# Designing a minibinder against bacterial ribulose-phosphate 3-epimerase

The target is a bacterial ribulose-phosphate 3-epimerase.

Target sequence: MRPLIAPSILSADLARLGEELARVKGADLIHFDVMDGHFVPNISYGMPVAQAVKRASSIPLDVHLMVEEPDRFIPSFAELKPAYITVHYEAVTHLQRTLSYIRELGVGAGVALNPHTPLTGLEYILADLDLVLIMTVNPGYGGQPFIPAMLDKIRACRELCQGYPIKIQVDGGVTSANARELVEAGVDILVAGSAIFKSADPEAYINTMRTQGE

Starting binder sequence: GSRALLREIVDALVRMYGGEDAAIEALERMAERVKEEMEKHPEQFERLEQHYNVLEQFLRFLYERQARRRAS

Computed backbone of the complex, before any changes:
């Protein structure tokens, strides 16, 4: 089974965004991170970037809202008609209601889990869910290696979602070297940033990641 | 030509902030905050450097545009 590949566009050179998008034409999704950090909320410049990508590429956006109180941002990102809008389990008070809201807007609804966050509670809302994003490094830490314990979490997530059309996505430390292991554990969507954009040939790198299970 | 999407992004930021000078001021404040956080949090350096590089690209575009305007 071949995974979907989702390059993280904020790892690209935005001064040459058109050229960077051309280098990843074989991708299945464009992963777009939105952060509401202490010190640098890219939410203030993130929408202009997302709009530019939407206009320049036919590849669907895959929106990852790493923000508190995400409901207030969902309508505006839904206007870009992304494949998914993903919110964090840790950031949402009424998760089922938020997921249902995303789906009512015609968008795939995702939930993201930081490495320490257990799968507990998802079993009651599987019918409202289209995507589970398992973070495989801690957010905001540069150069962190993939956390091997997350393979067990991925396998548990695959079992939990059995019988539902739910995709499992991973983000953090994903490279061509670990892609096969992730797919074998049950991952459907591989997110990678600098591994793709800093490679000599991003299109070839994407194809390598896609074909690891063959 | 190859910077058309960057121009679109920067022009949208200018509209959001209500003018070119206002956008520059906001982006400069954000860039300074990122530099301060890089010193305080070396464990986050690569992530913060990504944000700094993005802000620097927007600022350089605006500075170059203003320099051309002053020269004319």
């Amino acid at each position: 089974m071949r995974p979907l590949i989702a390059p993280s566009i904020l790892s690209a050179d935005l001064a040459r965004l058109g050229e960077e998008l051309a280098r990843v034409k074989g991708a299945d999704l464009i992963h777009f991170d939105v952060m509401d950090g202490h010190f640098v909320p890219n939410i203030s410049y993130g929408m202009p970037v997302a709009q530019a990508v939407k206009r320049a590429s036919s590849i669907p956006l895959d929106v990852h809202l790493m923000v508190e109180e995400p409901d207030r941002f969902i309508p505006s990102f839904a206007e870009l008609k992304p494949a998914y809008i993903t919110v964090h389990y840790e950031a949402v008070t009424h998760l089922q209601r938020t997921l249902s809201y995303i789906r009512e807007l015609g968008v795939g609804a995702g939930v993201a889990l930081n490495p320490h966050t257990p799968l507990t509670g998802l079993e009651y809302i599987l019918a409202d869910l289209d995507l589970v994003l398992i973070m495989t490094v801690n957010p905001g830490y540069g150069g962190q290696p993939f956390i091997p314990a997350m393979l067990d979490k991925i396998r548990a997530c695959r079992e939990l979602c059995q019988g539902y059309p739910i995709k499992i996505q991973v983000d953090g430390g994903v490279t061509s070297a670990n892609a096969r292991e992730l797919v074998e554990a049950g991952v459907d969507i591989l997110v990678a940033g600098s591994a793709i954009f800093k490679s000599a040939d991003p299109e070839a790198y994407i194809n390598t990641m896609r074909t690891q299970g063959e | 030509g190859s910077r058309a999407l960057l121009r679109e992004i920067v022009d949208a930021l200018v509209r959001m902030y209500g003018g070119e000078d206002a956008a520059i001021e906001a982006l400069e404040r954000m860039a300074e905050r990122v530099k301060e956080e890089m010193e305080k949090h070396p464990e986050q350096f690569e992530r913060l450097e990504q944000h700094y590089n993005v802000l620097e690209q927007f600022l350089r575009f605006l500075y170059e545009r203003q320099a051309r305007r002053r020269a004319s």

All structures here are models, and every statement about binding is a prediction drawn from a computed interface, not a measurement.

## Helix 1, the loop and the start of helix 3

Variant 1 changed the binder's isoleucine 9 to threonine and glutamate 43 to methionine, and predicted binding was reduced. In the parent, Ile9 of helix 1 rested against the target's Pro48, Val49 and Ala52, while Glu43, in a loop, lay against the target's Tyr141. The variant could not be placed reliably. A polar threonine probably suited that hydrophobic patch poorly, although either change could have been responsible. The parent was kept.

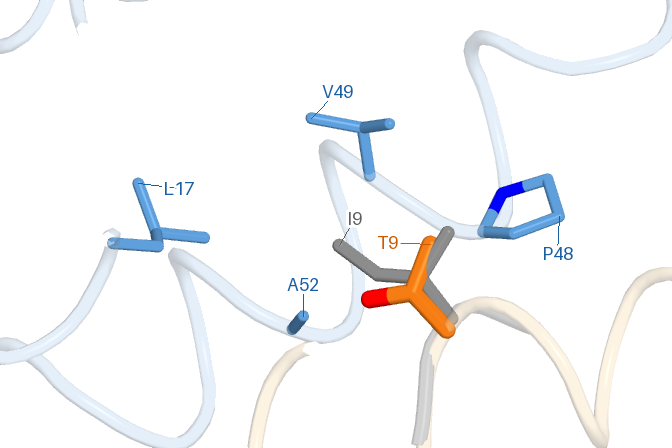
Isoleucine 9 to threonine, overlaid on the parent's pose, with the old side chain gray, the new one orange and the target's Leu17, Pro48, Val49 and Ala52 blue. Throughout, dashed lines are the polar contacts of just the one model drawn; the discussion ignores those that don't recur across predictions.

Variant 2, arginine 47 to lysine in helix 3, improved predicted binding. Arg47 had leaned on the target's Met35. Lys47 instead lay against the target's Asp33, Met66 and Met135 and formed salt bridges with Asp33 and Asp171. Both side chains are positive, so shape probably made the difference: lysine's compact amino group may fit between the carboxylates better than a broad guanidinium group. This variant became the parent.

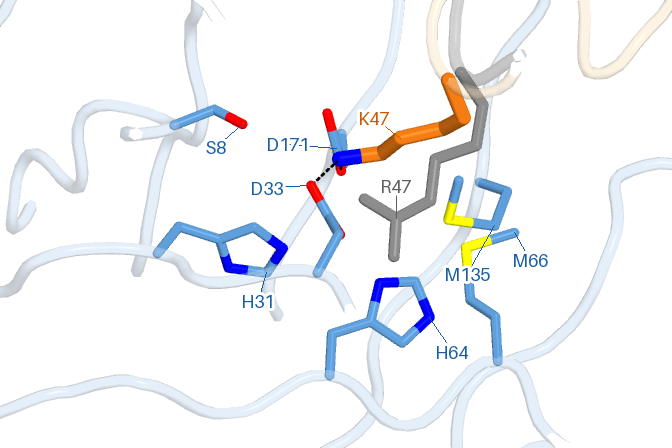
Arginine 47 to lysine, with the old binder overlaid on the new pose, among target residues including Asp33, Met66, Met135 and Asp171.

In variant 3, lysine 47 to glutamine was paired with leucine 55 to tyrosine, and predicted binding was greatly reduced. No dependable model of the complex emerged. Neutral glutamine could not replace the lysine's salt bridges, and a bulky tyrosine may have crowded the target's Tyr45, which Leu55 had touched. The effects could not be separated, and neither change was retained.

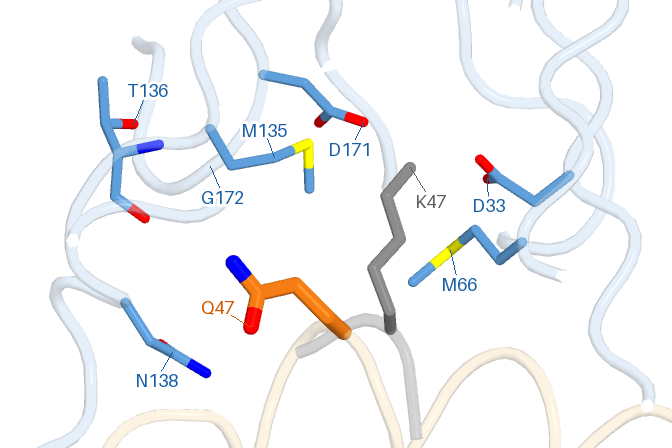
Lysine 47 to glutamine, overlaid on the parent's pose, near target residues including Asp33, Met66, Met135 and Asp171.

Variant 4 changed proline 42 to phenylalanine, which sharply reduced predicted binding. This loop proline had made no lasting contact with the target, yet the variant had no convincing bound position. Lost contacts therefore did not explain the result. Because proline restricts the backbone, it may have shaped the turn leading into helix 3. Pro42 stayed.

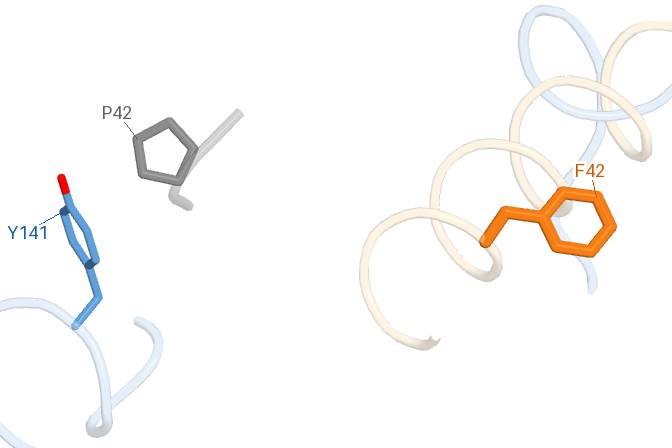
Proline 42 to phenylalanine, overlaid on the parent's pose, with the target's Tyr141.

## The helix 1 face and the region around position 47

Predicted binding was improved in variant 5, which combined leucine 6 to phenylalanine with valine 34 to leucine. In helix 1, Phe6 touched the target's Leu14 and Ala15, as Leu6 had. In helix 2, Val34 had met the target's Phe39, whereas Leu34 had no regular partner. The binder's Met30 also lost the target's Val40, and its Phe58 lost the target's Leu14. These contacts gave no clear reason for the gain, although the larger ring may have covered its nonpolar patch more fully. Both changes passed into the new parent.

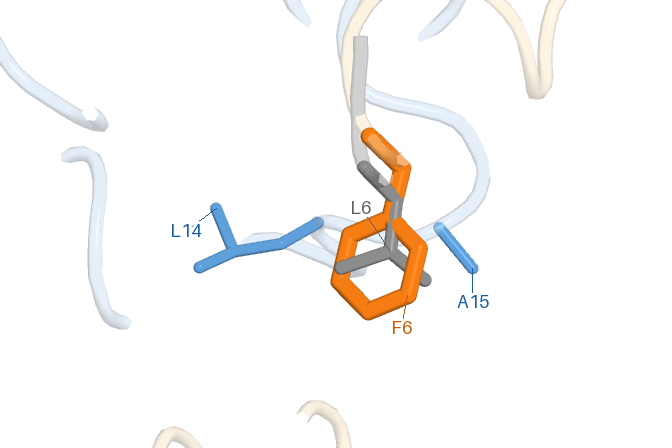
Leucine 6 to phenylalanine beside the target's Leu14 and Ala15.

Variant 6 shortened isoleucine 9 to valine and reduced predicted binding. Val9 still touched the target's Pro48 and Val49 but no longer reached Ala52, and the binder's Met16 lost contact with the target's Ile43. Valine is also hydrophobic and branched, so isoleucine's extra carbon appeared to be needed to fill this patch. Ile9 was retained.

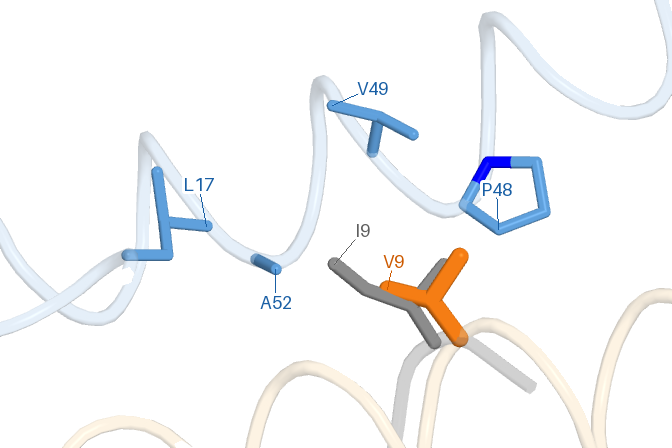
Isoleucine 9 to valine with the target's Leu17, Pro48, Val49 and Ala52.

With lysine 47 to methionine, variant 7, predicted binding was strongly reduced. Met47 lay against the target's Met66 and Met135, but the salt bridges to Asp33 and Asp171 were gone. Elsewhere, the binder's Met16 traded the target's Ile43 for Ser44, and its Leu34 picked up the target's Met35. Methionine resembles lysine in length but has no charge, which suggested that this pocket needed a well-placed positive group as well as a flexible chain. The parent kept Lys47.

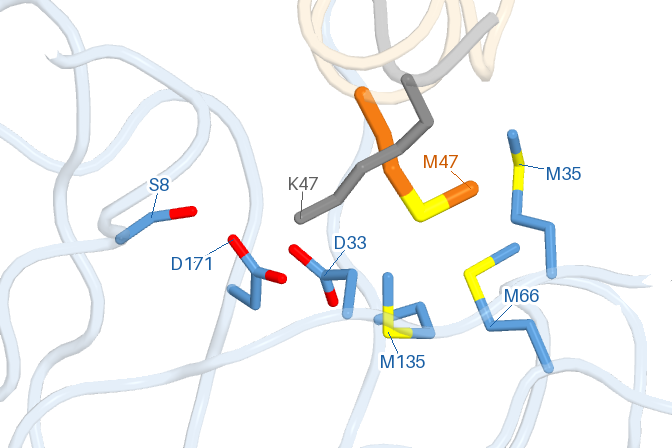
Lysine 47 to methionine among target residues including Asp33, Met66, Met135 and Asp171.

Variant 8 changed glutamate 8 to alanine and glutamate 46 to leucine, and predicted binding was much reduced. Glu8 in helix 1 had formed a salt bridge with the target's Arg55, which Ala8 only grazed. Glu46 in helix 3 had no persistent partner, and Leu46 merely brushed the target's Asn138 and Gly173. The lost charge pair was a plausible cause, but a leucine beside these polar loops may also have contributed. Both glutamates were kept.

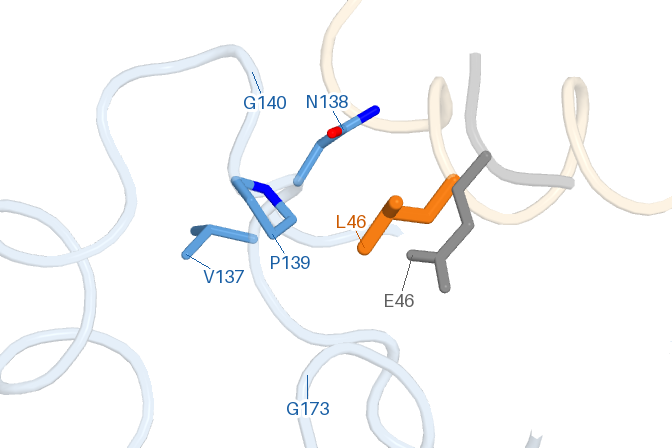
Glutamate 46 to leucine near target residues including Asn138, Pro139, Gly140 and Gly173.

Leucine 13 to glutamate and proline 42 to isoleucine, together in variant 9, caused a large reduction in predicted binding. Leu13 in helix 1 had rested on the target's Tyr45 and Pro48, and the variant could not be positioned with any certainty. Burying a carboxylate against those rings would probably be costly. However, replacing Pro42 alone had already been damaging in variant 4, so the loss could not be assigned to Glu13. The variant was discarded.

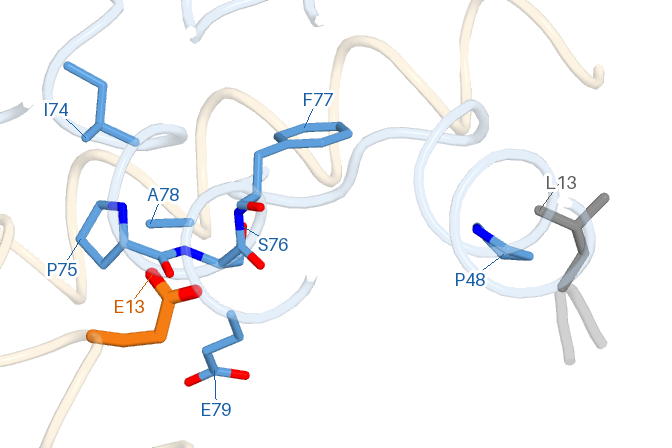
Leucine 13 to glutamate, overlaid on the parent's pose, with target residues including Pro48, Ile74, Pro75 and Phe77.

Variant 10 carried leucine 5 to valine and tyrosine 17 to histidine, both in helix 1, and its predicted binding was reduced. Leu5 had sat against the target's Leu17, whereas the shorter Val5 only skimmed Leu17 and Ala52. His17 kept the tyrosine's contact with the target's Ile43, but the binder's Met16 lost its own. Looser hydrophobic packing was a reasonable explanation, though neither change was tested alone. The parent remained.

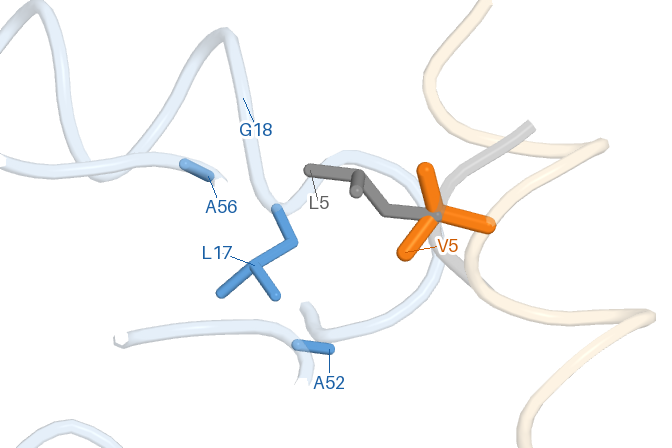
Leucine 5 to valine with the target's Leu17, Gly18, Ala52 and Ala56.

## Helix 3 and the rim of the interface

Variant 11 changed glutamine 50 to methionine and glutamate 56 to glutamine, both in helix 3, and predicted binding was improved. Gln50 had touched the target's Leu10 and hydrogen-bonded to Ser11. Met50 gave up that bond but fitted against the target's Leu10, Ser11 and Asp33. Position 56 stayed clear of the target with either residue. Closer packing by methionine may have outweighed the hydrogen bond, but removing a negative charge at position 56 could also have helped. Both changes were carried forward in the new parent.

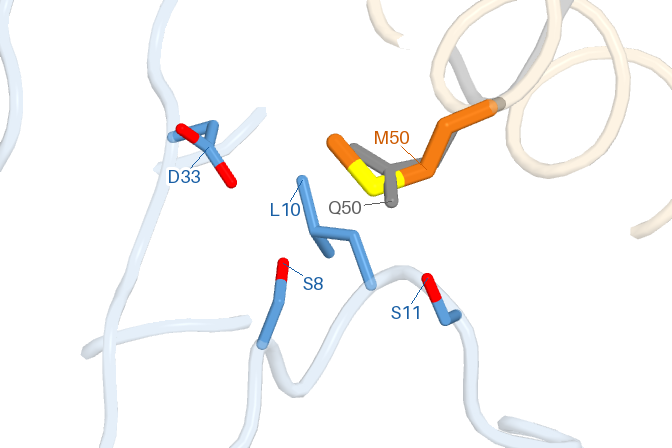
Glutamine 50 to methionine with the target's Ser8, Leu10, Ser11 and Asp33.

Predicted binding was essentially unchanged in variant 12, tyrosine 17 to phenylalanine with arginine 69 to lysine. In this parent, Tyr17 only grazed the target's Val40 and Tyr45, while Phe17 settled against Val40. Position 69, late in helix 3, stayed positive and away from the target. The firmer contact brought no evident benefit, and neither change was adopted.

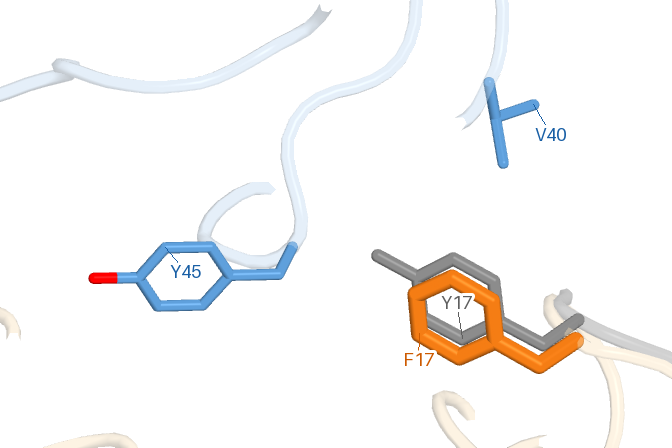
Tyrosine 17 to phenylalanine near the target's Val40 and Tyr45.

Variant 13 repeated tyrosine 17 to phenylalanine, now with lysine 40 to arginine in helix 2, and again left predicted binding about the same. This time Phe17 had no consistent contact with the target, and position 40 had none before or after. Taken together, variants 12 and 13 suggested that the ring's contact with the target's Val40 was marginal and that the tyrosine hydroxyl contributed little. The parent was kept.

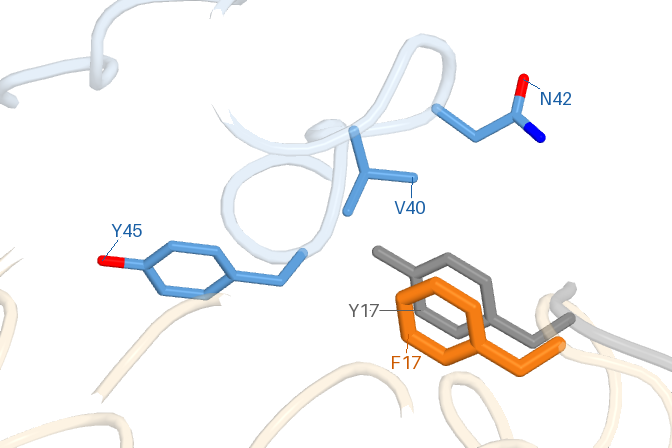
Tyrosine 17 to phenylalanine with the target's Val40, Asn42 and Tyr45.

Leucine 55 to valine, variant 14, made no appreciable difference to predicted binding. Both side chains touched the target's Tyr45 from helix 3. Unlike position 9, this site seemed able to accept a smaller hydrophobic residue, perhaps because valine still reached the same partner. Leu55 stayed.

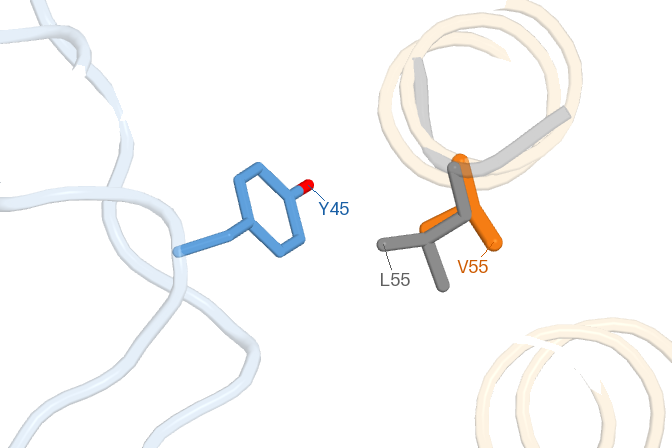
Leucine 55 to valine beside the target's Tyr45.

Variant 15 combined leucine 55 to glutamine with phenylalanine 58 to leucine, and predicted binding was reduced. Both positions still touched the target's Tyr45. The binder's Met16 even gained a contact with the target's Ser44, and its Tyr17 a hydrogen bond to the same serine. The nature of the contacts may have mattered: a polar amide and a smaller, nonaromatic side chain probably covered the tyrosine ring less well. Their separate effects were unknown, and both were dropped.

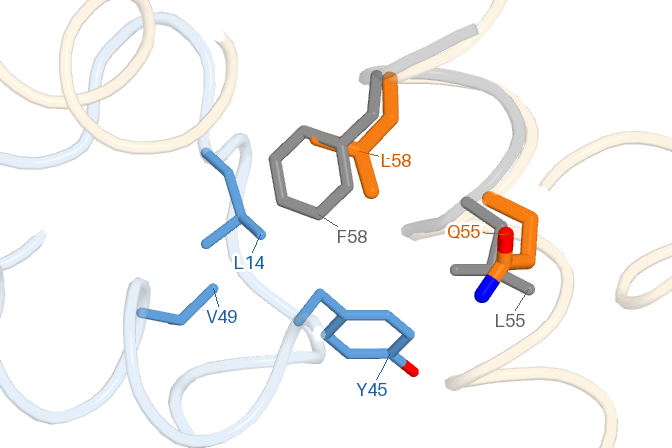
Leucine 55 to glutamine and phenylalanine 58 to leucine with the target's Leu14, Tyr45 and Val49.

## Helix 2

In variant 16, alanine 23 to methionine left predicted binding effectively unchanged. Neither side chain engaged the target from this part of helix 2, so the added hydrophobic surface presumably had nothing there to cover. Ala23 was retained.

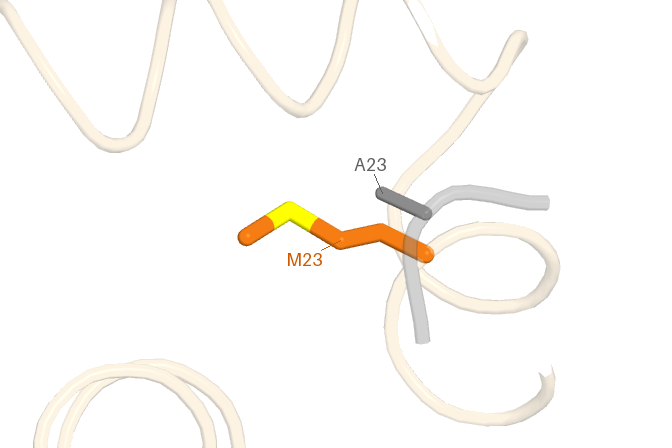
Alanine 23 to methionine, with no target residue close enough to be drawn.

Variant 17 changed glutamate 25 to alanine, and predicted binding held about steady. Both residues lay outside the interface, and this charge appeared to matter little to the modeled complex. The parent was kept.

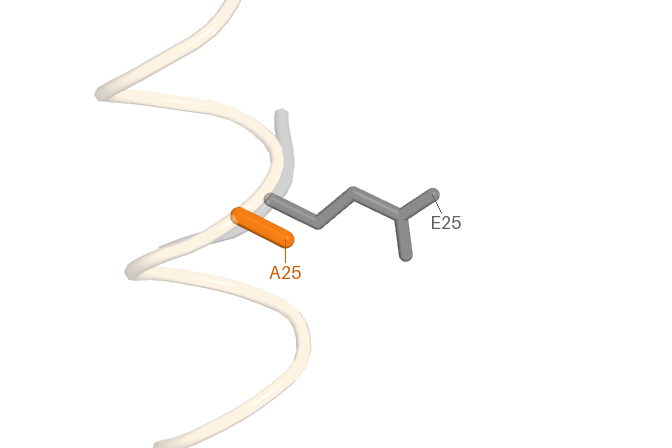
Glutamate 25 to alanine, with no target residue near enough to show.

## The interface as a whole

The best design was variant 11, with predicted binding greatly improved over the start and a confidently modeled interface. It carried leucine 6 to phenylalanine, valine 34 to leucine, arginine 47 to lysine, glutamine 50 to methionine and glutamate 56 to glutamine.

Final binder sequence: GSRALFREIVDALVRMYGGEDAAIEALERMAERLKEEMEKHPEQFEKLEMHYNVLQQFLRFLYERQARRRAS

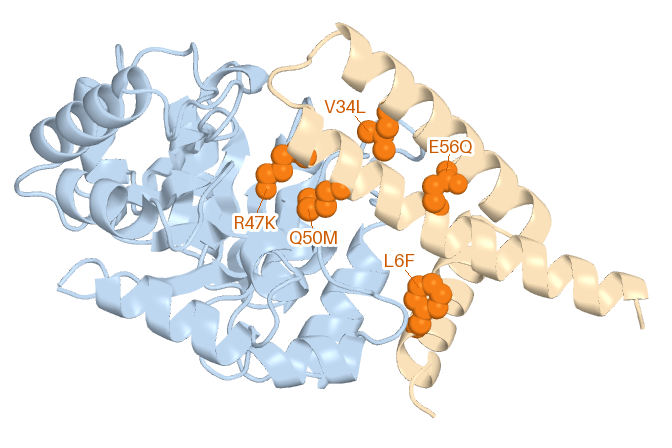
The final complex, with the target pale blue, the binder pale orange and the side chains that differ from the start as orange spheres.

The predictions favored lysine at binder position 47, paired with the target's Asp33 and Asp171. Arginine and methionine both did worse there. Nearby they favored Met50 against the target's Leu10 and Ser11, though it was tested only together with Gln56.

Along helix 1, they favored hydrophobic side chains long enough to reach their partners, most clearly Ile9 against the target's Pro48, Val49 and Ala52. Paired changes gave less direct support for binder Leu5, Phe6 and Leu13, and for Glu8 opposite the target's Arg55. The target's Tyr45 appeared to prefer nonpolar cover, with leucine or valine at binder position 55 and phenylalanine at 58. Binder His51, which hydrogen-bonded to that tyrosine, was never varied.

The changes to avoid, by these predictions, were removing the charge at position 47, shortening Ile9, replacing the loop's Pro42 and, less certainly, putting polar groups on the hydrophobic patches.